# Substitutions in a nanobody designed against a Patescibacteria response regulatory domain

The target was a response regulatory domain-containing protein from the Patescibacteria group.

Target sequence: MPEKKTVLVIEDEPSLQEALKLKLGKAGVEVFTASSGEEALEVLKTLRPTLVSLDLLLPKINGLEVLRQIRQNPETANLPVIVVSVSGGNEKLRQAFSFNVVDYIIKSEYTIEEIVKKLKEVLKNL

Starting nanobody, numbered sequentially along the chain: QVQLVESGGGLVQAGGSLRLSCAASGFTSPIFNMYWYRQAPGKEREWVAAITASEGRTEYADSVKGRFTISRDNAKNTVYLQMNSLKPEDTAVYYCYVISGDGYWGQGTQVTVSA

Predicted starting complex, target first:
């Protein structure tokens, strides 16, 4: 029996968060959500998802700081993270690369359906 | 299983060029970022270059920017590092790296740049 794949979606925009949850859920993916960096780090104290989808623009602590903390914690240091963000600036990309992210996609360049397809493809290869 | 095999290293005089290859197997590489790292004797392994899966975006460590070029051939599951204008301080073992669940390193290829 193949193991059920799980995704933690870290996204503060409610309509996008809900759309990702619904569409991934229809594809048989168990989806957990967090609307802030603090909530995400709290969830990750006990949840070990197959993949984290991380928006870098989050309220309070930013997504790069969340990513740094994920990598510094030995229990989550190798957790696969894909960045799904509005921002593609060179400095953010360099910082994401230094934390070994699986991919970096810019939300405005993709439809929600295309983002879901990319997440599903990554999950199939994990 | 995921395997990464680097090749193309060697001895070259300062100012010369080398092209490294990293052949990947055991996964579909077009959906993961690919990285080059290097480790000089007595130093920590350091990031050199990376290329994104989705849009082929590249970034480089400042010490190699303008001299090194990372590229990928998705049909061959291979990533390349073209190294031009080599300097003695580029001497290191060069490693390919991917994270696709666990992180996977190649065994490395030695690059030696003589003065």
């Amino acid at each position: 029996m193949p193991e059920k794949k799980t995704v933690l979606v870290i996204e503060d925009e409610p309509s996008l968060q809900e759309a990702l949850k619904l569409k991934l859920g229809k594809a048989g993916v168990e989806v957990f959500t967090a609307s802030s960096g603090e909530e995400a780090l709290e969830v990750l104290k006990t949840l070990r998802p197959t993949l984290v989808s991380l928006d870098l623009l989050l309220p309070k602590i930013n997504g790069l700081e969340v990513l740094r903390q994920i990598r510094q914690n030995p229990e989550t240091a190798n957790l696969p993270v894909i960045v799904v963000s509005v921002s593609g600036g060179n400095e953010k990309l360099r910082q994401a690369f230094s934390f070994n992210v699986v991919d970096y996609i810019i939300k405005s360049e993709y439809t929600i359906e295309e983002i879901v397809k990319k997440l599903k493809e990554v999950l199939k290869n994990l | 299983q995921v395997q990464l095999v680097e090749s193309g290293g060697g001895l070259v005089q300062a100012g010369g060029s080398l092209r490294l290859s990293c052949a990947a197997s055991g996964f579909t590489s077009p959906i993961f970022n690919m990285y080059w790292y290097r480790q000089a004797p007595g130093k920590e392994r350091e990031w050199v270059a990376a290329i994104t899966a989705s849009e082929g975006r590249t970034e480089y460590a400042d010490s190699v920017k303008g001299r090194f070029t990372i590229s990928r051939d998705n049909a061959k599951n291979t990533v390349y590092l073209q190294m031009n204008s080599l300097k003695p301080e580029d001497t290191a073992v060069y490693y390919c790296y991917v994270i696709s669940g666990d992180g996977y390193w190649g065994q490395g290829t030695q690059v030696t740049v003589s003065a």

All structures and effects on binding described here were predicted computationally, and none was measured in a laboratory.

## 1. A53V

The CDR2 substitution A53V was predicted to be harmful. The backbone of A53 had hydrogen-bonded to target D103. The mutant could not be placed reliably on the target, so crowding by the branched valine remained only a possible explanation.

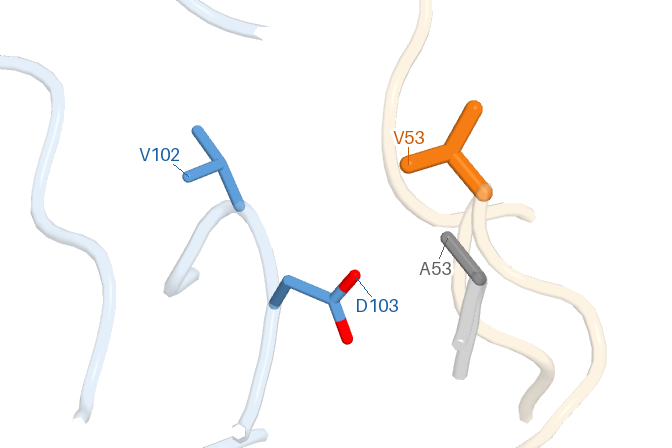
A53V near target V102 and D103, with the old side chain gray, the new one orange and target residues blue. Here and below, any dashes link polar atoms that lie close in one sampled model; the description keeps to bonds found in a majority of the models.

## 2. E59Q

The CDR2 mutant E59Q was predicted to bind worse than the parent. E59 had lain against target L93, R94 and F97, forming a salt bridge with R94. Removing its charge may have mattered in this background, but the mutant's binding mode was too uncertain to tell.

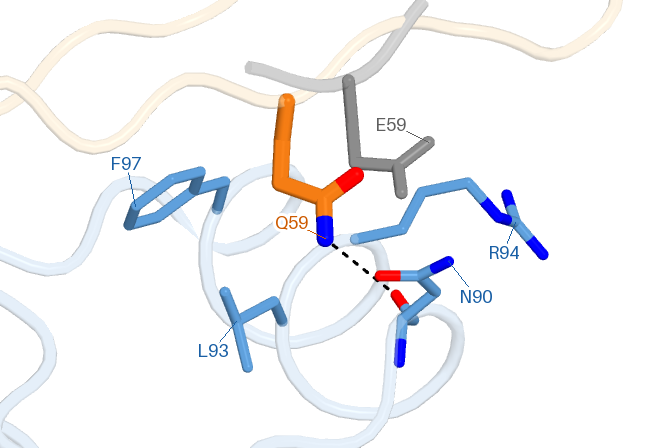
E59Q with target N90, L93, R94 and F97.

## 3. G101W

G101W, in CDR3, was predicted to bind far better and became the parent. Glycine had only grazed target N78, P80 and L126. Tryptophan packed against target R48, T76, L79 and P80 and hydrogen-bonded to the backbone of P49. Its indole offers both a broad nonpolar face and a hydrogen-bond donor, which probably let it engage a surface beyond glycine's reach.

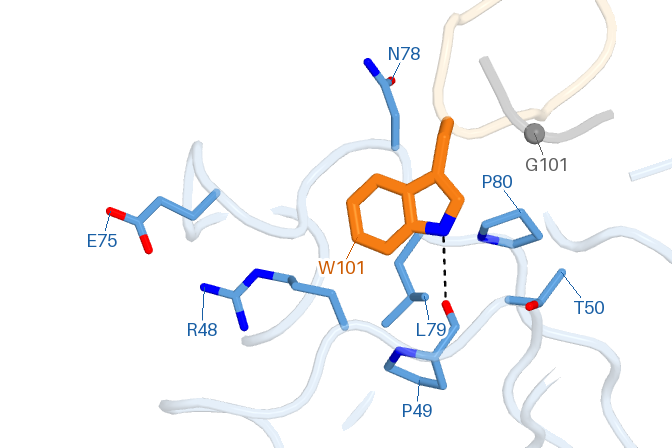
G101W with target R48, P49, L79 and P80.

## 4. E59D

E59D came out ahead in the prediction and was carried forward. Aspartate kept the salt bridge to target R94 and the contact with target F97, while giving up glutamate's packing against R94. A shorter side chain may lose less freedom on binding, although the contacts showed no clear source of the gain.

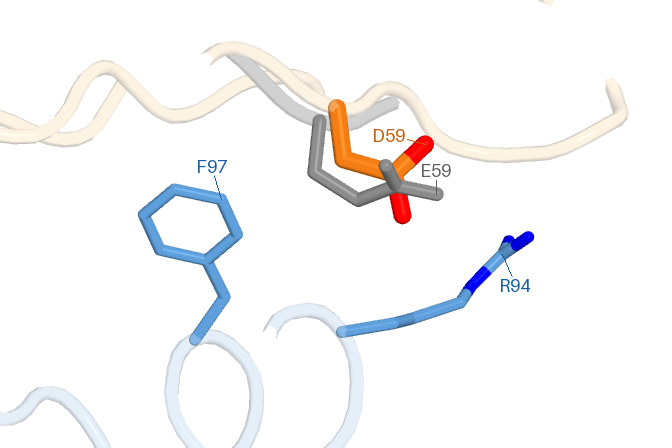
E59D with target R94 and F97.

## 5. N33V and A53V

Pairing N33V in CDR1 with A53V in CDR2 was predicted to be damaging. V33 kept the packing and main-chain hydrogen bond with target V102 and reached target F97, but lacked asparagine's bond to the backbone of target V101. V53 made no stable contact, whereas alanine had engaged target D103. Either loss could have contributed.

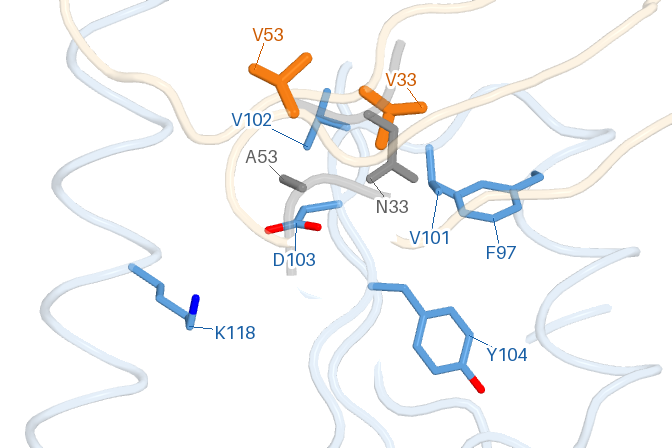
N33V and A53V with target F97, V101, V102 and D103.

## 6. N33V and D59Q

The mutant carrying N33V and D59Q was far inferior by the score. V33 exchanged the hydrogen bond to target V101 for packing against target F97 and D103. Q59 rested on target L93, R94 and F97 without aspartate's salt bridge, and binder A53 let go of target D103. The added packing apparently did not offset the polar losses.

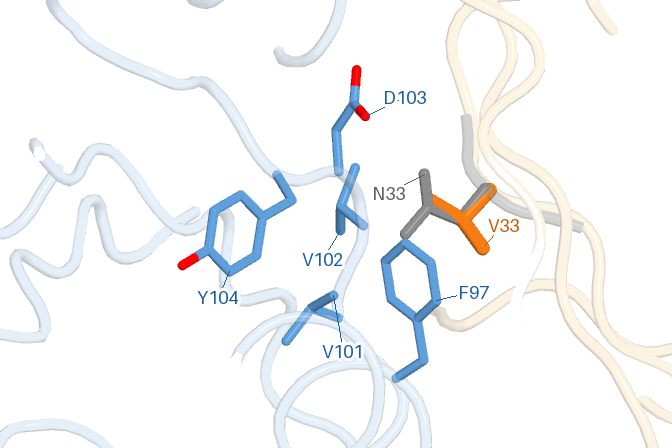
N33V in the double mutant, with target F97, V101, V102 and D103.

## 7. N33V

N33V alone was predicted to bind far worse, so a large penalty did not require D59Q. Valine again touched target F97, V102 and D103 but lost the bond to V101. Backbone hydrogen bonds from binder I31 to target K118 and from binder A53 to target D103 also disappeared. In this parent, asparagine may have helped to position both CDR1 and CDR2.

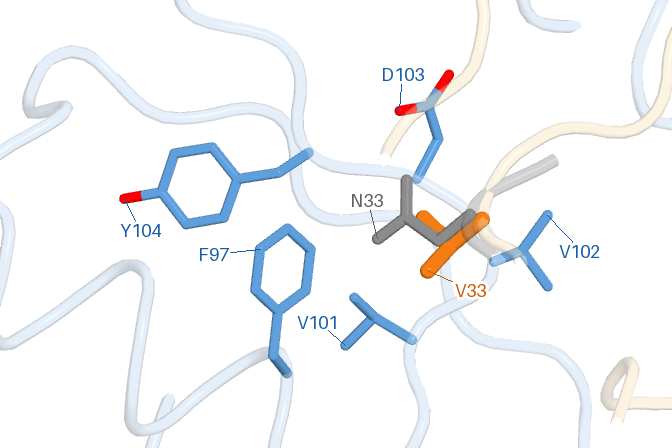
N33V with target F97, V101, V102 and D103.

## 8. S54L

S54L, in CDR2, was predicted to be strongly harmful. Serine had hydrogen-bonded to target D103 through both backbone and side chain, and also to target Y110. Leucine merely leaned on Y110, and neighbouring binder A53 lost its own bond to D103. In this setting, the loop seemed to surrender its polar anchors for little nonpolar contact.

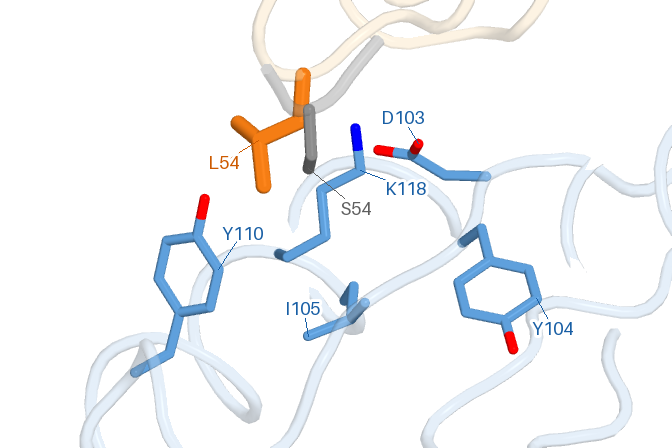
S54L with target D103, I105, Y110 and K118.

## 9. N33L and I51V

N33L with the CDR2 substitution I51V came out far behind in the prediction. N33 had hydrogen-bonded to the backbones of target V101 and V102, while I51 had scarcely reached target F97. Leucine cannot reproduce asparagine's side-chain bond, but no dependable complex was obtained and the two effects could not be separated.

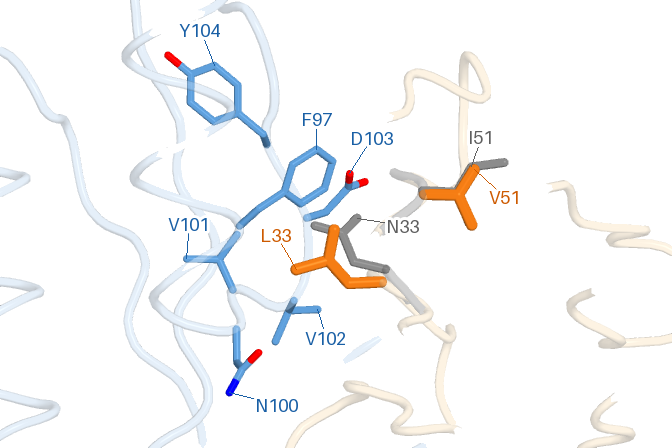
N33L and I51V superimposed on the parent's pose, with target F97, V101 and V102.

## 10. W101G

The reversion W101G was predicted to be highly damaging. Packing against target R48, T76, L79 and P80 and the bond to the P49 backbone gave way to marginal contact with target N78, P80 and L126. This mirrored mutant 3 and supported a major role for the CDR3 tryptophan.

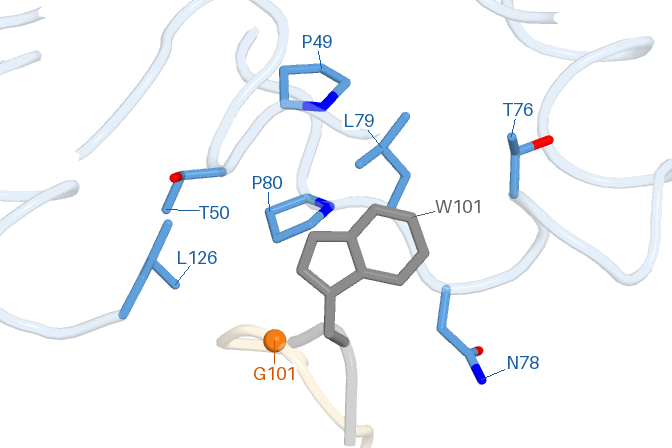
W101G with target P49, T76, L79 and P80.

## 11. S54L and D59Q

Together, S54L and D59Q were predicted to be advantageous, and both were retained. L54 lost serine's hydrogen bonds but now packed against target D103, I105 and K118, a different site from that in mutant 8. Q59 gave up the salt bridge to target R94 and lay against target L93 and F97. Binder W47 gained contact with R94, and binder Y35 bonded to the F97 backbone.

S54L alone had fallen far behind this same parent, so its effect depended on position 59. Glutamine there had itself fared poorly in mutant 2. The pair plausibly allowed the nanobody to settle differently, giving leucine a more suitable nonpolar surface.

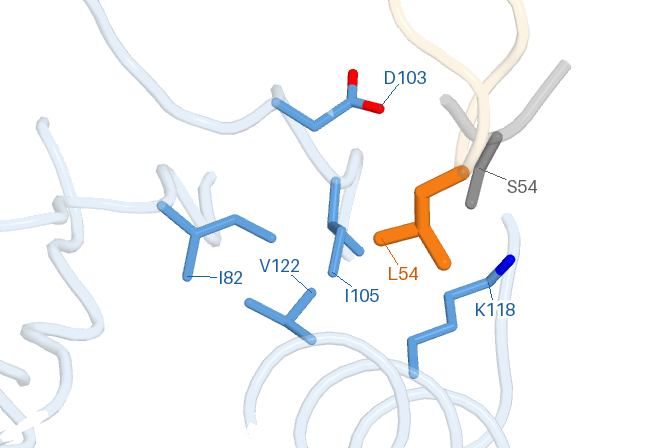
S54L with the previous binder superimposed on the new pose, beside target D103, I105, K118 and V122.

## 12. A50P

The CDR2 mutant A50P was inferior by the score. Alanine and proline both contacted target F97, but binder W47 lost its contact with that ring and binder L54 no longer packed against target D103. Proline restricts the backbone and lacks an amide hydrogen, which may have distorted the start of CDR2.

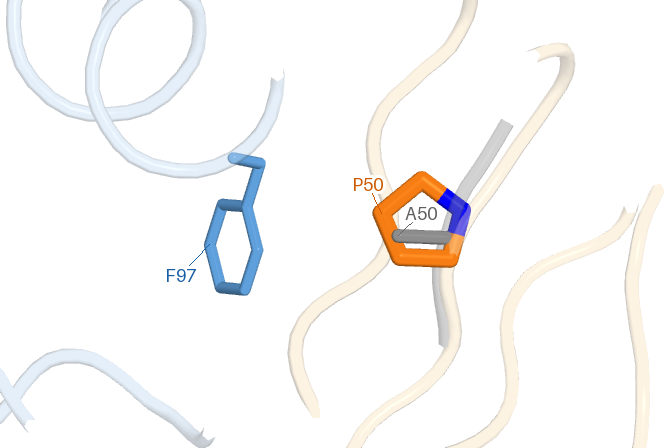
A50P with target F97.

## 13. N33D

N33D was predicted to bind far worse. In this parent, N33 only packed against target V102, and the mutant yielded no trustworthy placement. A carboxylate beside that nonpolar residue and near the acidic target D103 would plausibly be costly.

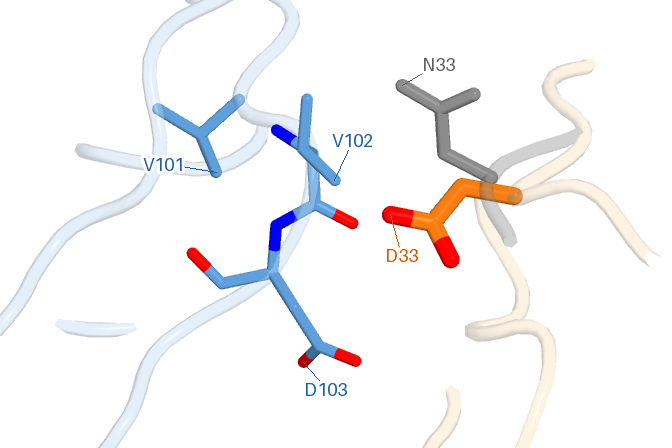
N33D superimposed on the parent's pose, with target V101, V102 and D103.

## 14. F32N and N33V

The CDR1 pair F32N and N33V was predicted to bind better and became the parent. F32 had rested on target E121 and N125. N32 packed against target V102, V122 and N125 and hydrogen-bonded to N125 and the V122 backbone, a fitting role for a small amide near a helix end. V33 preserved the contact with target V102.

Unlike in mutants 5 to 7, N33 had no bond to target V101 left to lose, which may have made valine acceptable. Neither substitution was tested alone on this parent, so the gain belonged to the pair.

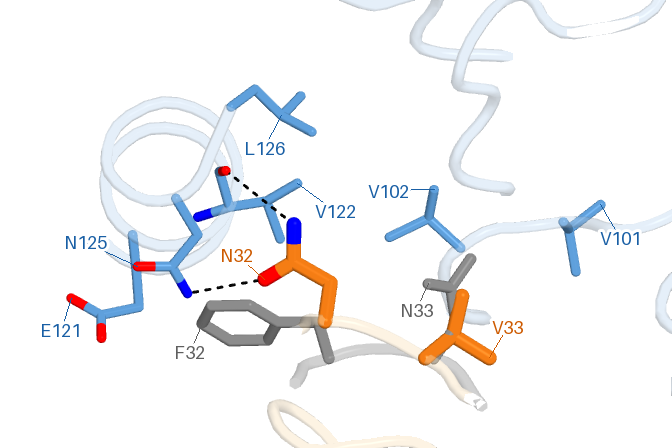
F32N and N33V with target V102, E121, V122 and N125.

## 15. Y97D and D102F

Combining Y97D and D102F in CDR3 was predicted to be severely damaging. Binder Y97 had hydrogen-bonded to target N78 and packed against target N100, whereas aspartate only bonded to N100. Binder D102 had brushed target N78, and its replacement reached target L126. The nanobody shifted, and CDR1 lost packing against target V102 and N125. The penalty could not be assigned to either substitution alone.

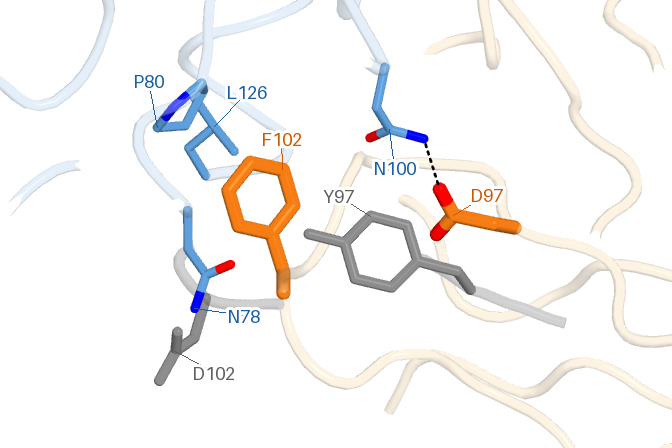
Y97D and D102F with target N78, P80, N100 and L126.

## 16. Y35R

Y35R, in CDR1, came out far behind in the prediction. Tyrosine had packed against target F97 and N100 and hydrogen-bonded to the backbones of target F97 and V101. Arginine kept the F97 bond and added one to N100, but lost the F97 packing and the V101 bond. A flexible, charged side chain seemed a poor replacement for a rigid ring bearing a hydroxyl.

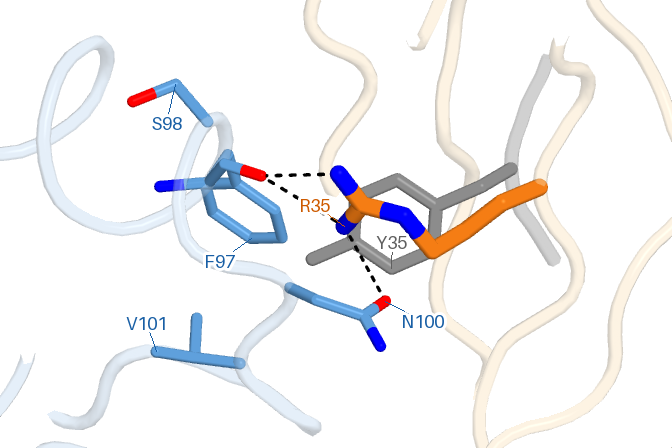
Y35R with target F97, S98, N100 and V101.

## Final design and target preferences

Mutant 14 was the best design overall. It differed from the start by F32N, N33V, S54L, E59Q and G101W, and was predicted to bind far better, with a confidently modelled interface.

Final sequence: QVQLVESGGGLVQAGGSLRLSCAASGFTSPINVMYWYRQAPGKEREWVAAITALEGRTQYADSVKGRFTISRDNAKNTVYLQMNSLKPEDTAVYYCYVISWDGYWGQGTQVTVSA

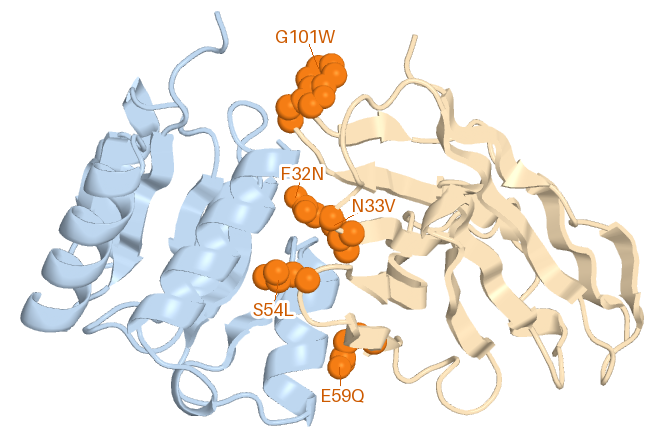
The final complex, with the target pale blue, the binder pale orange and side chains that differ from the start as orange spheres.

The predictions favored a binder that covered target F97 and bonded to the neighbouring N100 to Y104 segment. Binder Y35, W47, A50, T52, R57 and Q59 surrounded that ring, while CDR2 also supplied polar partners for target D103. The clearest individual preferences were tryptophan at binder position 101, which had reached target L79 and P80 when introduced, and tyrosine over arginine at 35.

Other preferences came in pairs. A small amide at binder position 32, facing target V122 and N125, was favored alongside valine at 33. Leucine at 54, against target I105 and K118, was favored alongside glutamine at 59. With serine at 54, the predictions instead preferred aspartate at 59 and asparagine at 33.

The predictions argued against aspartate at binder position 33, proline at 50, valine at 53, and the combinations N33L with I51V and Y97D with D102F. They also disfavored introducing N33V, S54L or E59Q singly in the backgrounds tested, even though all three appeared in the final design.